Mutating a minibinder against an acylphosphatase

The target was an acylphosphatase from Actinomycetota, with this sequence: MRRVGVVVRGTVQGVGYRFSLRVVAERAGVSGWVRNRADGSVEAELQGAPSAVDTVLAWMAEGPPGARVDSRDVTDLQPEGTQGFEVR

The starting minibinder had this sequence: MTEEDREDDERLIKSIILHQHIVADFNQKVAAGAPLEEVEAMYEDATETAAFILREIRRMRRVRAAQ

Modelled complex:
């Protein structure tokens, strides 16, 4: 199991990023959550098999069609016993 | 028509398709009896993507009017 915190910045809010990330995470078998921050960034936590987490991270660098991702900050976290993927 | 105009058109079409998927997910959750709190959050997401699409159309009109 690998768990990461991720913050993406750019044109990432209001473009369907949270919805799209949920779809991608669920298909990859990755649990966690995603939310919009007040500063305009999108914050997520991802947990799953290392290869599945890497697949979701790769998608997050591009995002949905309307997004422009200027930066992606990844922080390693300790795994926990959560399941499912939640939009907050 | 410039290469940037063609790329803008392609992104706009994809954004409209994404908005349709968000609305379909919203409709499915409502039909399944989702609590109104969840329905509100889903509707806000749909509203934001619609607003983005409109802003993009307006931006593209401005860019093309200046060419």
């Amino acid at each position: 199991m690998r768990r990461v915190g991720v913050v993406v910045r750019g044109t990432v809010q209001g473009v369907g990023y949270r919805f799209s990330l949920r779809v991608v995470a669920e298909r990859a078998g990755v649990s966690g959550w995603v939310r919009n921050r007040a500063d305009g960034s999108v914050e997520a936590e991802l947990q799953g098999a290392p290869s599945a987490v890497d697949t979701v991270l790769a998608w997050m660098a591009e995002g949905p069609p309307g997004a422009r991702v200027d930066s992606r900050d990844v922080t390693d976290l300790q795994p926990e016993g959560t399941q499912g993927f939640e939009v907050r | 028509m410039t290469e940037e105009d063609r790329e803008d058109d392609e992104r706009l079409i994809k954004s409209i398709i994404l908005h349709q998927h968000i609305v379909a997910d919203f409709n499915q959750k409502v039909a399944a009896g989702a609590p109104l709190e969840e329905v509100e959050a889903m509707y806000e997401d749909a509203t934001e993507t619609a607003a983005f699409i409109l802003r993009e159309i307006r931006r593209m009109r401005r860019v093309r009017a200046a060419q």

The structures and binding effects described here may be plausible, but all were computed rather than measured.

The first step made the binder mutations R11->M and E48->H, and the variant was predicted to bind far more weakly than the start, which served as the baseline. R11, on helix 1, had only grazed the target's P65, while E48, on helix 2, had formed a salt bridge with the target's R18. The variant could not be placed reliably on the target. Losing that charge pair was a plausible cause, though the mutations were not separated.

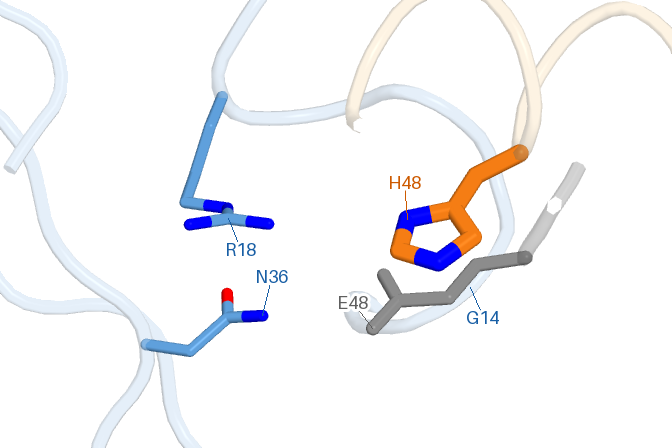
E48->H beside the target's G14, R18 and N36, with the old side chain gray, the new one orange and target residues blue. These views use one predicted model apiece and draw its polar contacts as dashes; only those that persist from model to model count as bonds in the text.

Step 2 combined I22->F with D45->H and was far inferior by the score. The binder's I22 had rested against the target's F19, and D45 had lightly brushed the target's G16, R18 and F19. No dependable complex emerged, so crowding by the two new rings was only a possible explanation.

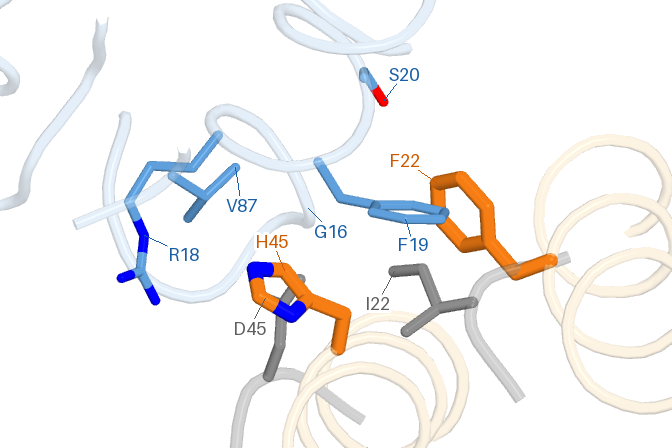
D45->H and I22->F near the target's G16, R18 and F19.

In step 3, R11->F, K14->F and F52->G were predicted to impair binding severely. The binder's R11 and K14 had lain by the target's P65, and F52 had covered the target's V15 and G66. The variant's position was uncertain. Glycine removes the aromatic ring and tends to destabilize a helix, but the new phenylalanines may also have contributed.

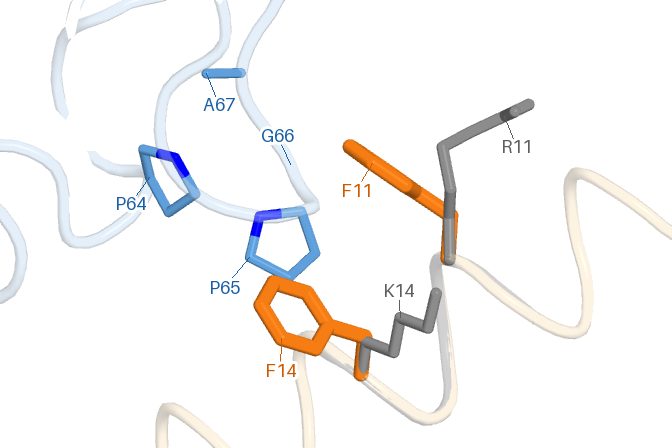
K14->F and R11->F near the target's P64, P65 and G66, with the variant overlaid on the earlier design's pose.

Step 4 tried I22->G with K29->Y, and predicted binding was much weaker, again without a trustworthy complex. Replacing K29 removed a positive charge that had sat near the target's R22, but glycine left the binder's position 22 with no side chain for the target's F19. Any relief from repulsion was apparently outweighed.

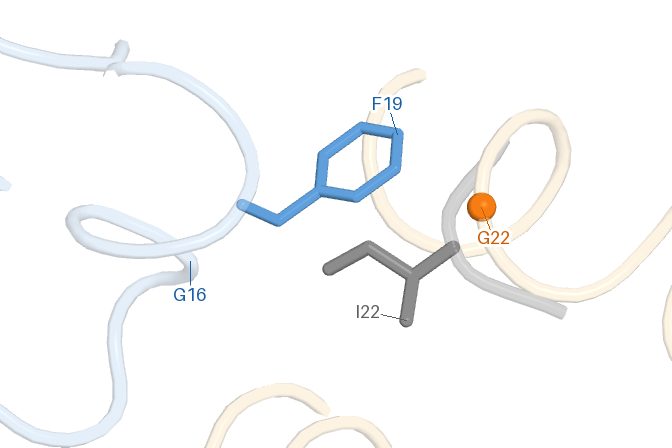
I22->G beside the target's G16 and F19, with the variant overlaid on the earlier design's pose.

Step 5 introduced A41->I and F52->Y on helix 2, and this design was predicted to bind far more tightly. Where alanine had made no lasting contact, I41 reached the target's R88, whose long side chain offers some nonpolar surface. Y52 kept the aromatic contact with the target's V15 and G66. Elsewhere, the binder's R11 settled against the target's P65, and E44 and D45 gained salt bridges to the target's R18. Neither mutation could be credited alone, and both entered the baseline.

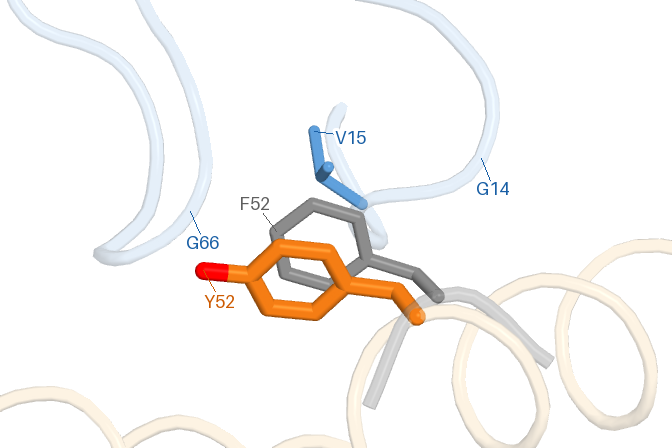
F52->Y beside the target's G14, V15 and G66.

With K29->N, M42->E and Y52->R, step 6 was far inferior by the score. The charges looked favorable, since N29 ended the repulsion with the target's R22 and E42 formed a salt bridge to it. The binder's T49 also met the target's V15. However, R52 held V15 without reaching the target's G66, and the binder's R11 lost its hold on the target's P65. Giving up the flat ring may have cost more than the charges returned.

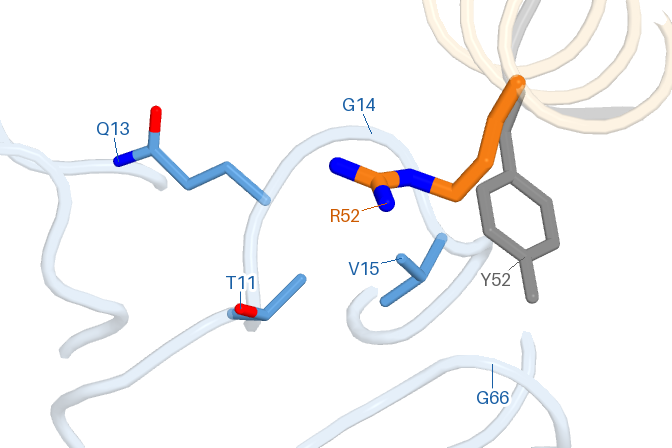
Y52->R near the target's Q13, G14, V15 and G66.

Step 7 paired I22->R with E48->G and was predicted to impair binding greatly. I22 had leaned on the target's F19, and E48 on the target's G14. No reliable arrangement was found for the variant. Putting a charge into a hydrophobic contact and putting glycine into a helix could each have hurt.

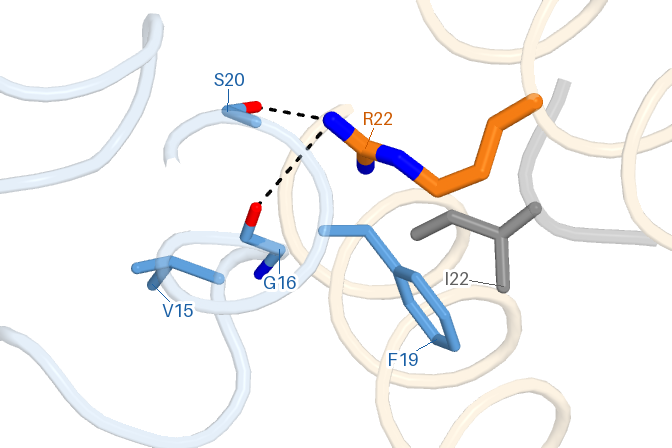
I22->R near the target's V15, G16, F19 and S20.

Step 8 brought K29->R, E44->M and D45->I, which together were predicted to improve binding. Both replaced acids had formed salt bridges with the target's R18. Now I45 lay against that arginine, E48 took over the charge pairing, and M44 had no steady partner. R29 remained near the target's like-charged R22, while the binder's M42 and T49 gained contacts with the target's F19 and V15, respectively. This suggested that R18 could use a nonpolar neighbor alongside an acid. All three mutations were carried forward.

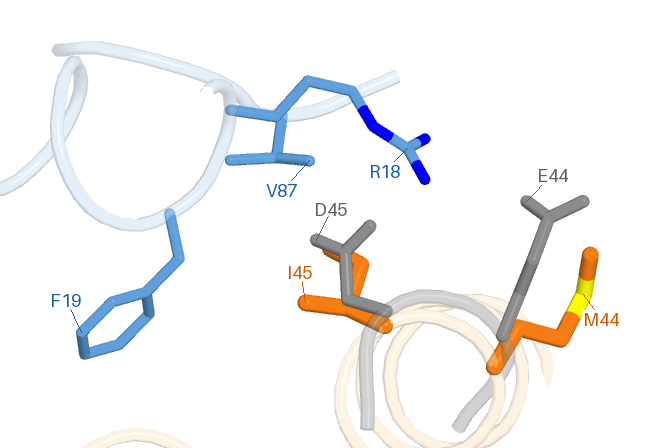
D45->I and E44->M near the target's R18, F19 and V87.

In step 9, the reversions R29->K and I45->D gave a design predicted to bind more weakly. D45 recovered its salt bridge to the target's R18, but E48 lost its own. The binder's M42 also left the target's F19, although its L18 gained contact with the target's G16. The two acids may have competed for one arginine.

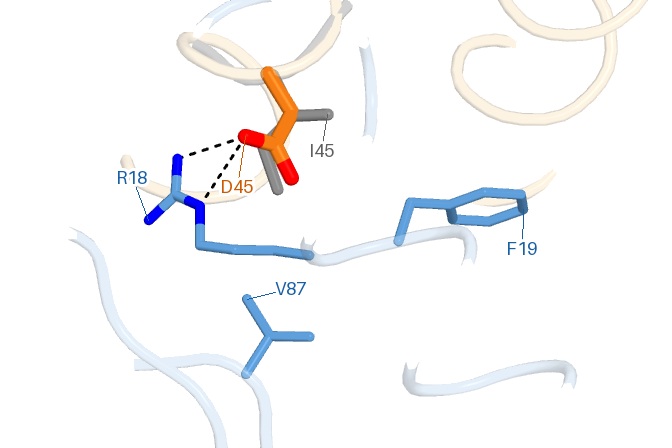
I45->D beside the target's R18, F19 and V87.

Step 10 made S15->T and T49->I, and the result was far inferior by the score. The binder's position 15 still only skimmed the target's P65 and G66, while I49 kept threonine's contact with the target's V15 and added G16. These contacts did not explain the drop.

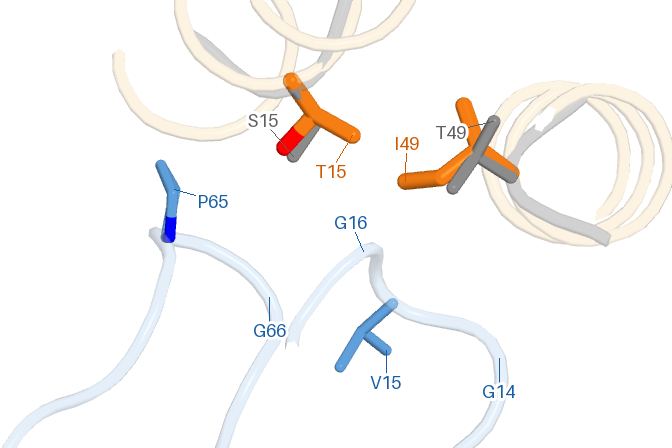
T49->I and S15->T near the target's V15, G16, P65 and G66.

Step 11 tested I45->D alone, which was predicted to impair binding. D45 again displaced E48 as a salt bridge partner of the target's R18, and the binder's M42 and T49 lost their contacts with the target's F19 and V15. This isolated a preference for isoleucine in this baseline, perhaps because it supported the surrounding contacts.

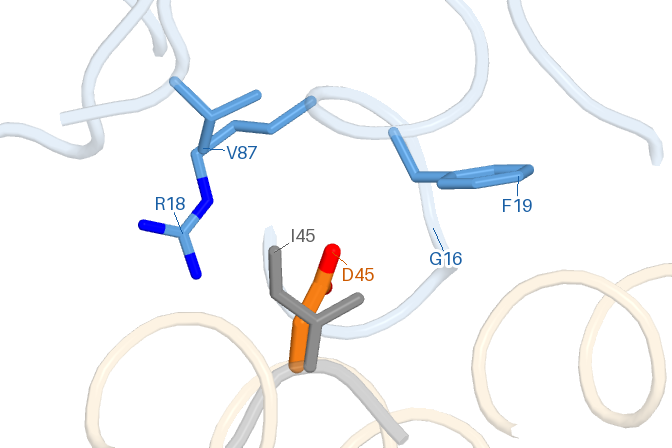
I45->D with the target's G16, R18, F19 and V87.

The single mutation of step 12, E48->Y, left the design predicted to bind far more weakly. Glutamate had both nestled against the target's G14 and paired with its R18, and the variant had no convincing placement. Tyrosine is uncharged and bulkier, so either charge or fit could have been responsible.

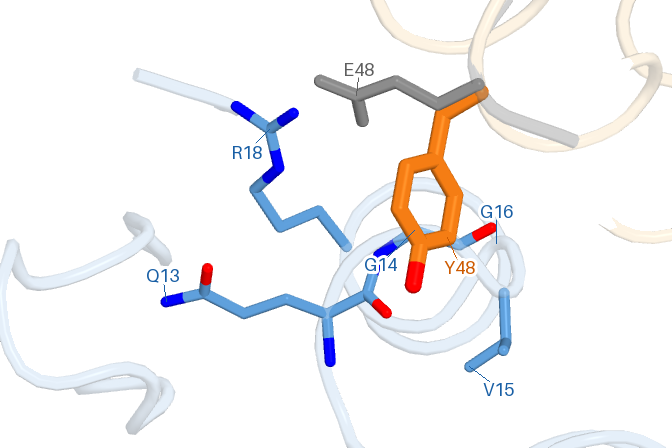
E48->Y near the target's G14, V15 and R18, with the variant overlaid on the earlier design's pose.

Step 13, D25->V on helix 1, was predicted to impair binding sharply. Aspartate had touched the target's F19 and formed a salt bridge with its R22, whereas valine made no stable contact. The binder's R29 also ended up away from R22. The acid probably anchored this end of the helix.

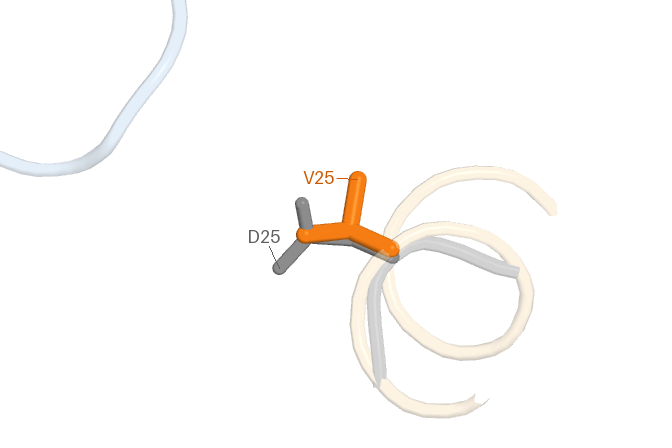
D25->V with the old binder overlaid on the new pose and no target residue near enough to draw.

Step 14 made M42->A on helix 2 and was superior by the score. Alanine gave up methionine's contact with the target's F19, and E48 lost its contact with the target's G14, so the contacts did not account for the gain. A small, helix-favoring residue may simply have fitted more easily. A42 joined the baseline.

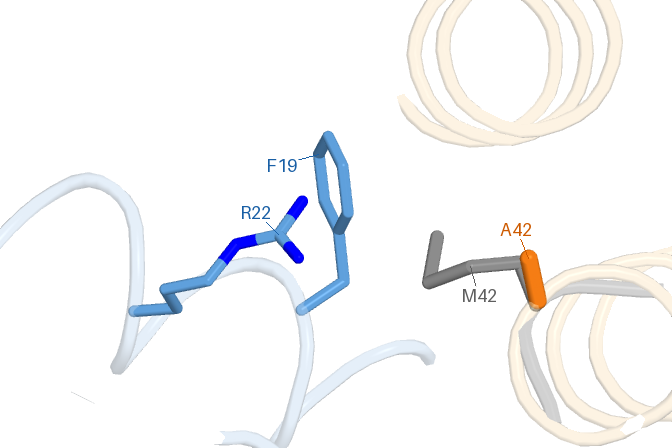
M42->A beside the target's F19 and R22.

Step 15 applied I45->D to this baseline, and predicted binding was essentially unchanged. D45 once more took over E48's salt bridge to the target's R18, while E48 regained contact with the target's G14. That exchange of acids was therefore not always costly, and isoleucine's advantage seemed to depend on the residue at binder position 42. The baseline kept I45.

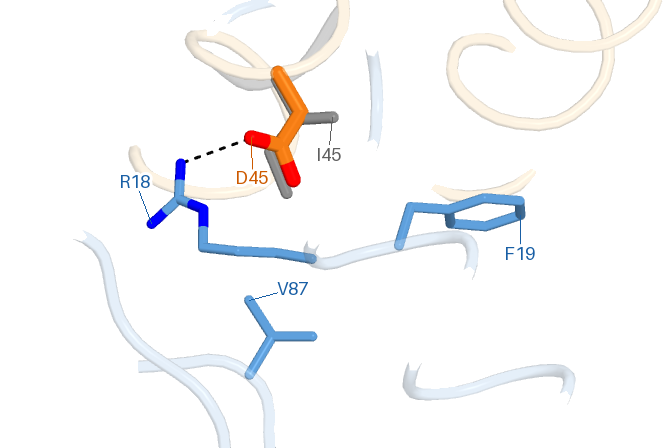
I45->D near the target's R18, F19 and V87.

Step 16 combined I13->A with M44->E, and the design was predicted to bind more tightly. The binder's position 13 had no steady target contact before or after, while E44 restored a salt bridge to the target's R18. I41 also reached the target's V87, and E48 returned to the target's G14. The added charge pair was an appealing explanation, but its effect was not separated from that of A13. Both mutations were kept.

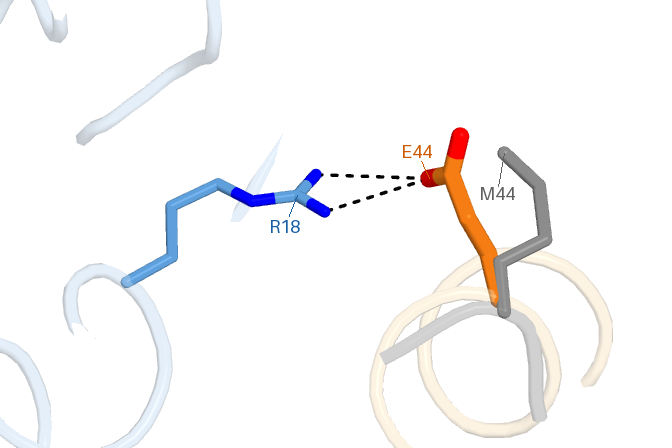
M44->E beside the target's R18.

The design from step 16 was the best overall, with a confidently modelled interface and far tighter predicted binding than the start: MTEEDREDDERLAKSIILHQHIVADFNQRVAAGAPLEEVEIAYEIATETAAYILREIRRMRRVRAAQ

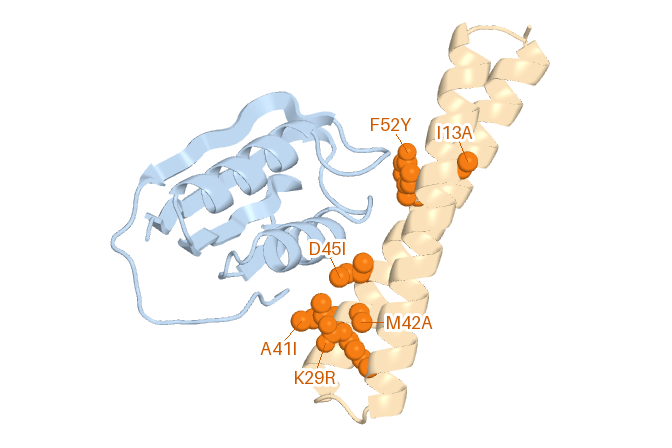
The whole final complex, with the target pale blue, the binder pale orange and side chains that differ from the start shown as orange spheres.

The predictions favored a binder whose helix 1 surrounded the target's F19 with L18, H21 and a hydrophobic I22, and offered an acid, D25, to the target's R22. The long side chains of the binder's R11 and K14 lay against the target's P65. On helix 2, the predictions favored the acid E48 at the target's R18, accompanied in the best design by E44 and I45, although aspartate served about as well at 45 once position 42 was a small alanine. An aromatic ring at 52 covered the target's V15 and G66, with T49 also against V15, and a branched hydrophobic residue at 41 met the target's V87 and R88.

The clearest things to avoid were trading the binder's D25 for valine or its E48 for tyrosine. Variants that replaced I22, removed the ring at 52 or combined T15 with I49 were also strongly disfavored by the predictions, though each carried more than one mutation.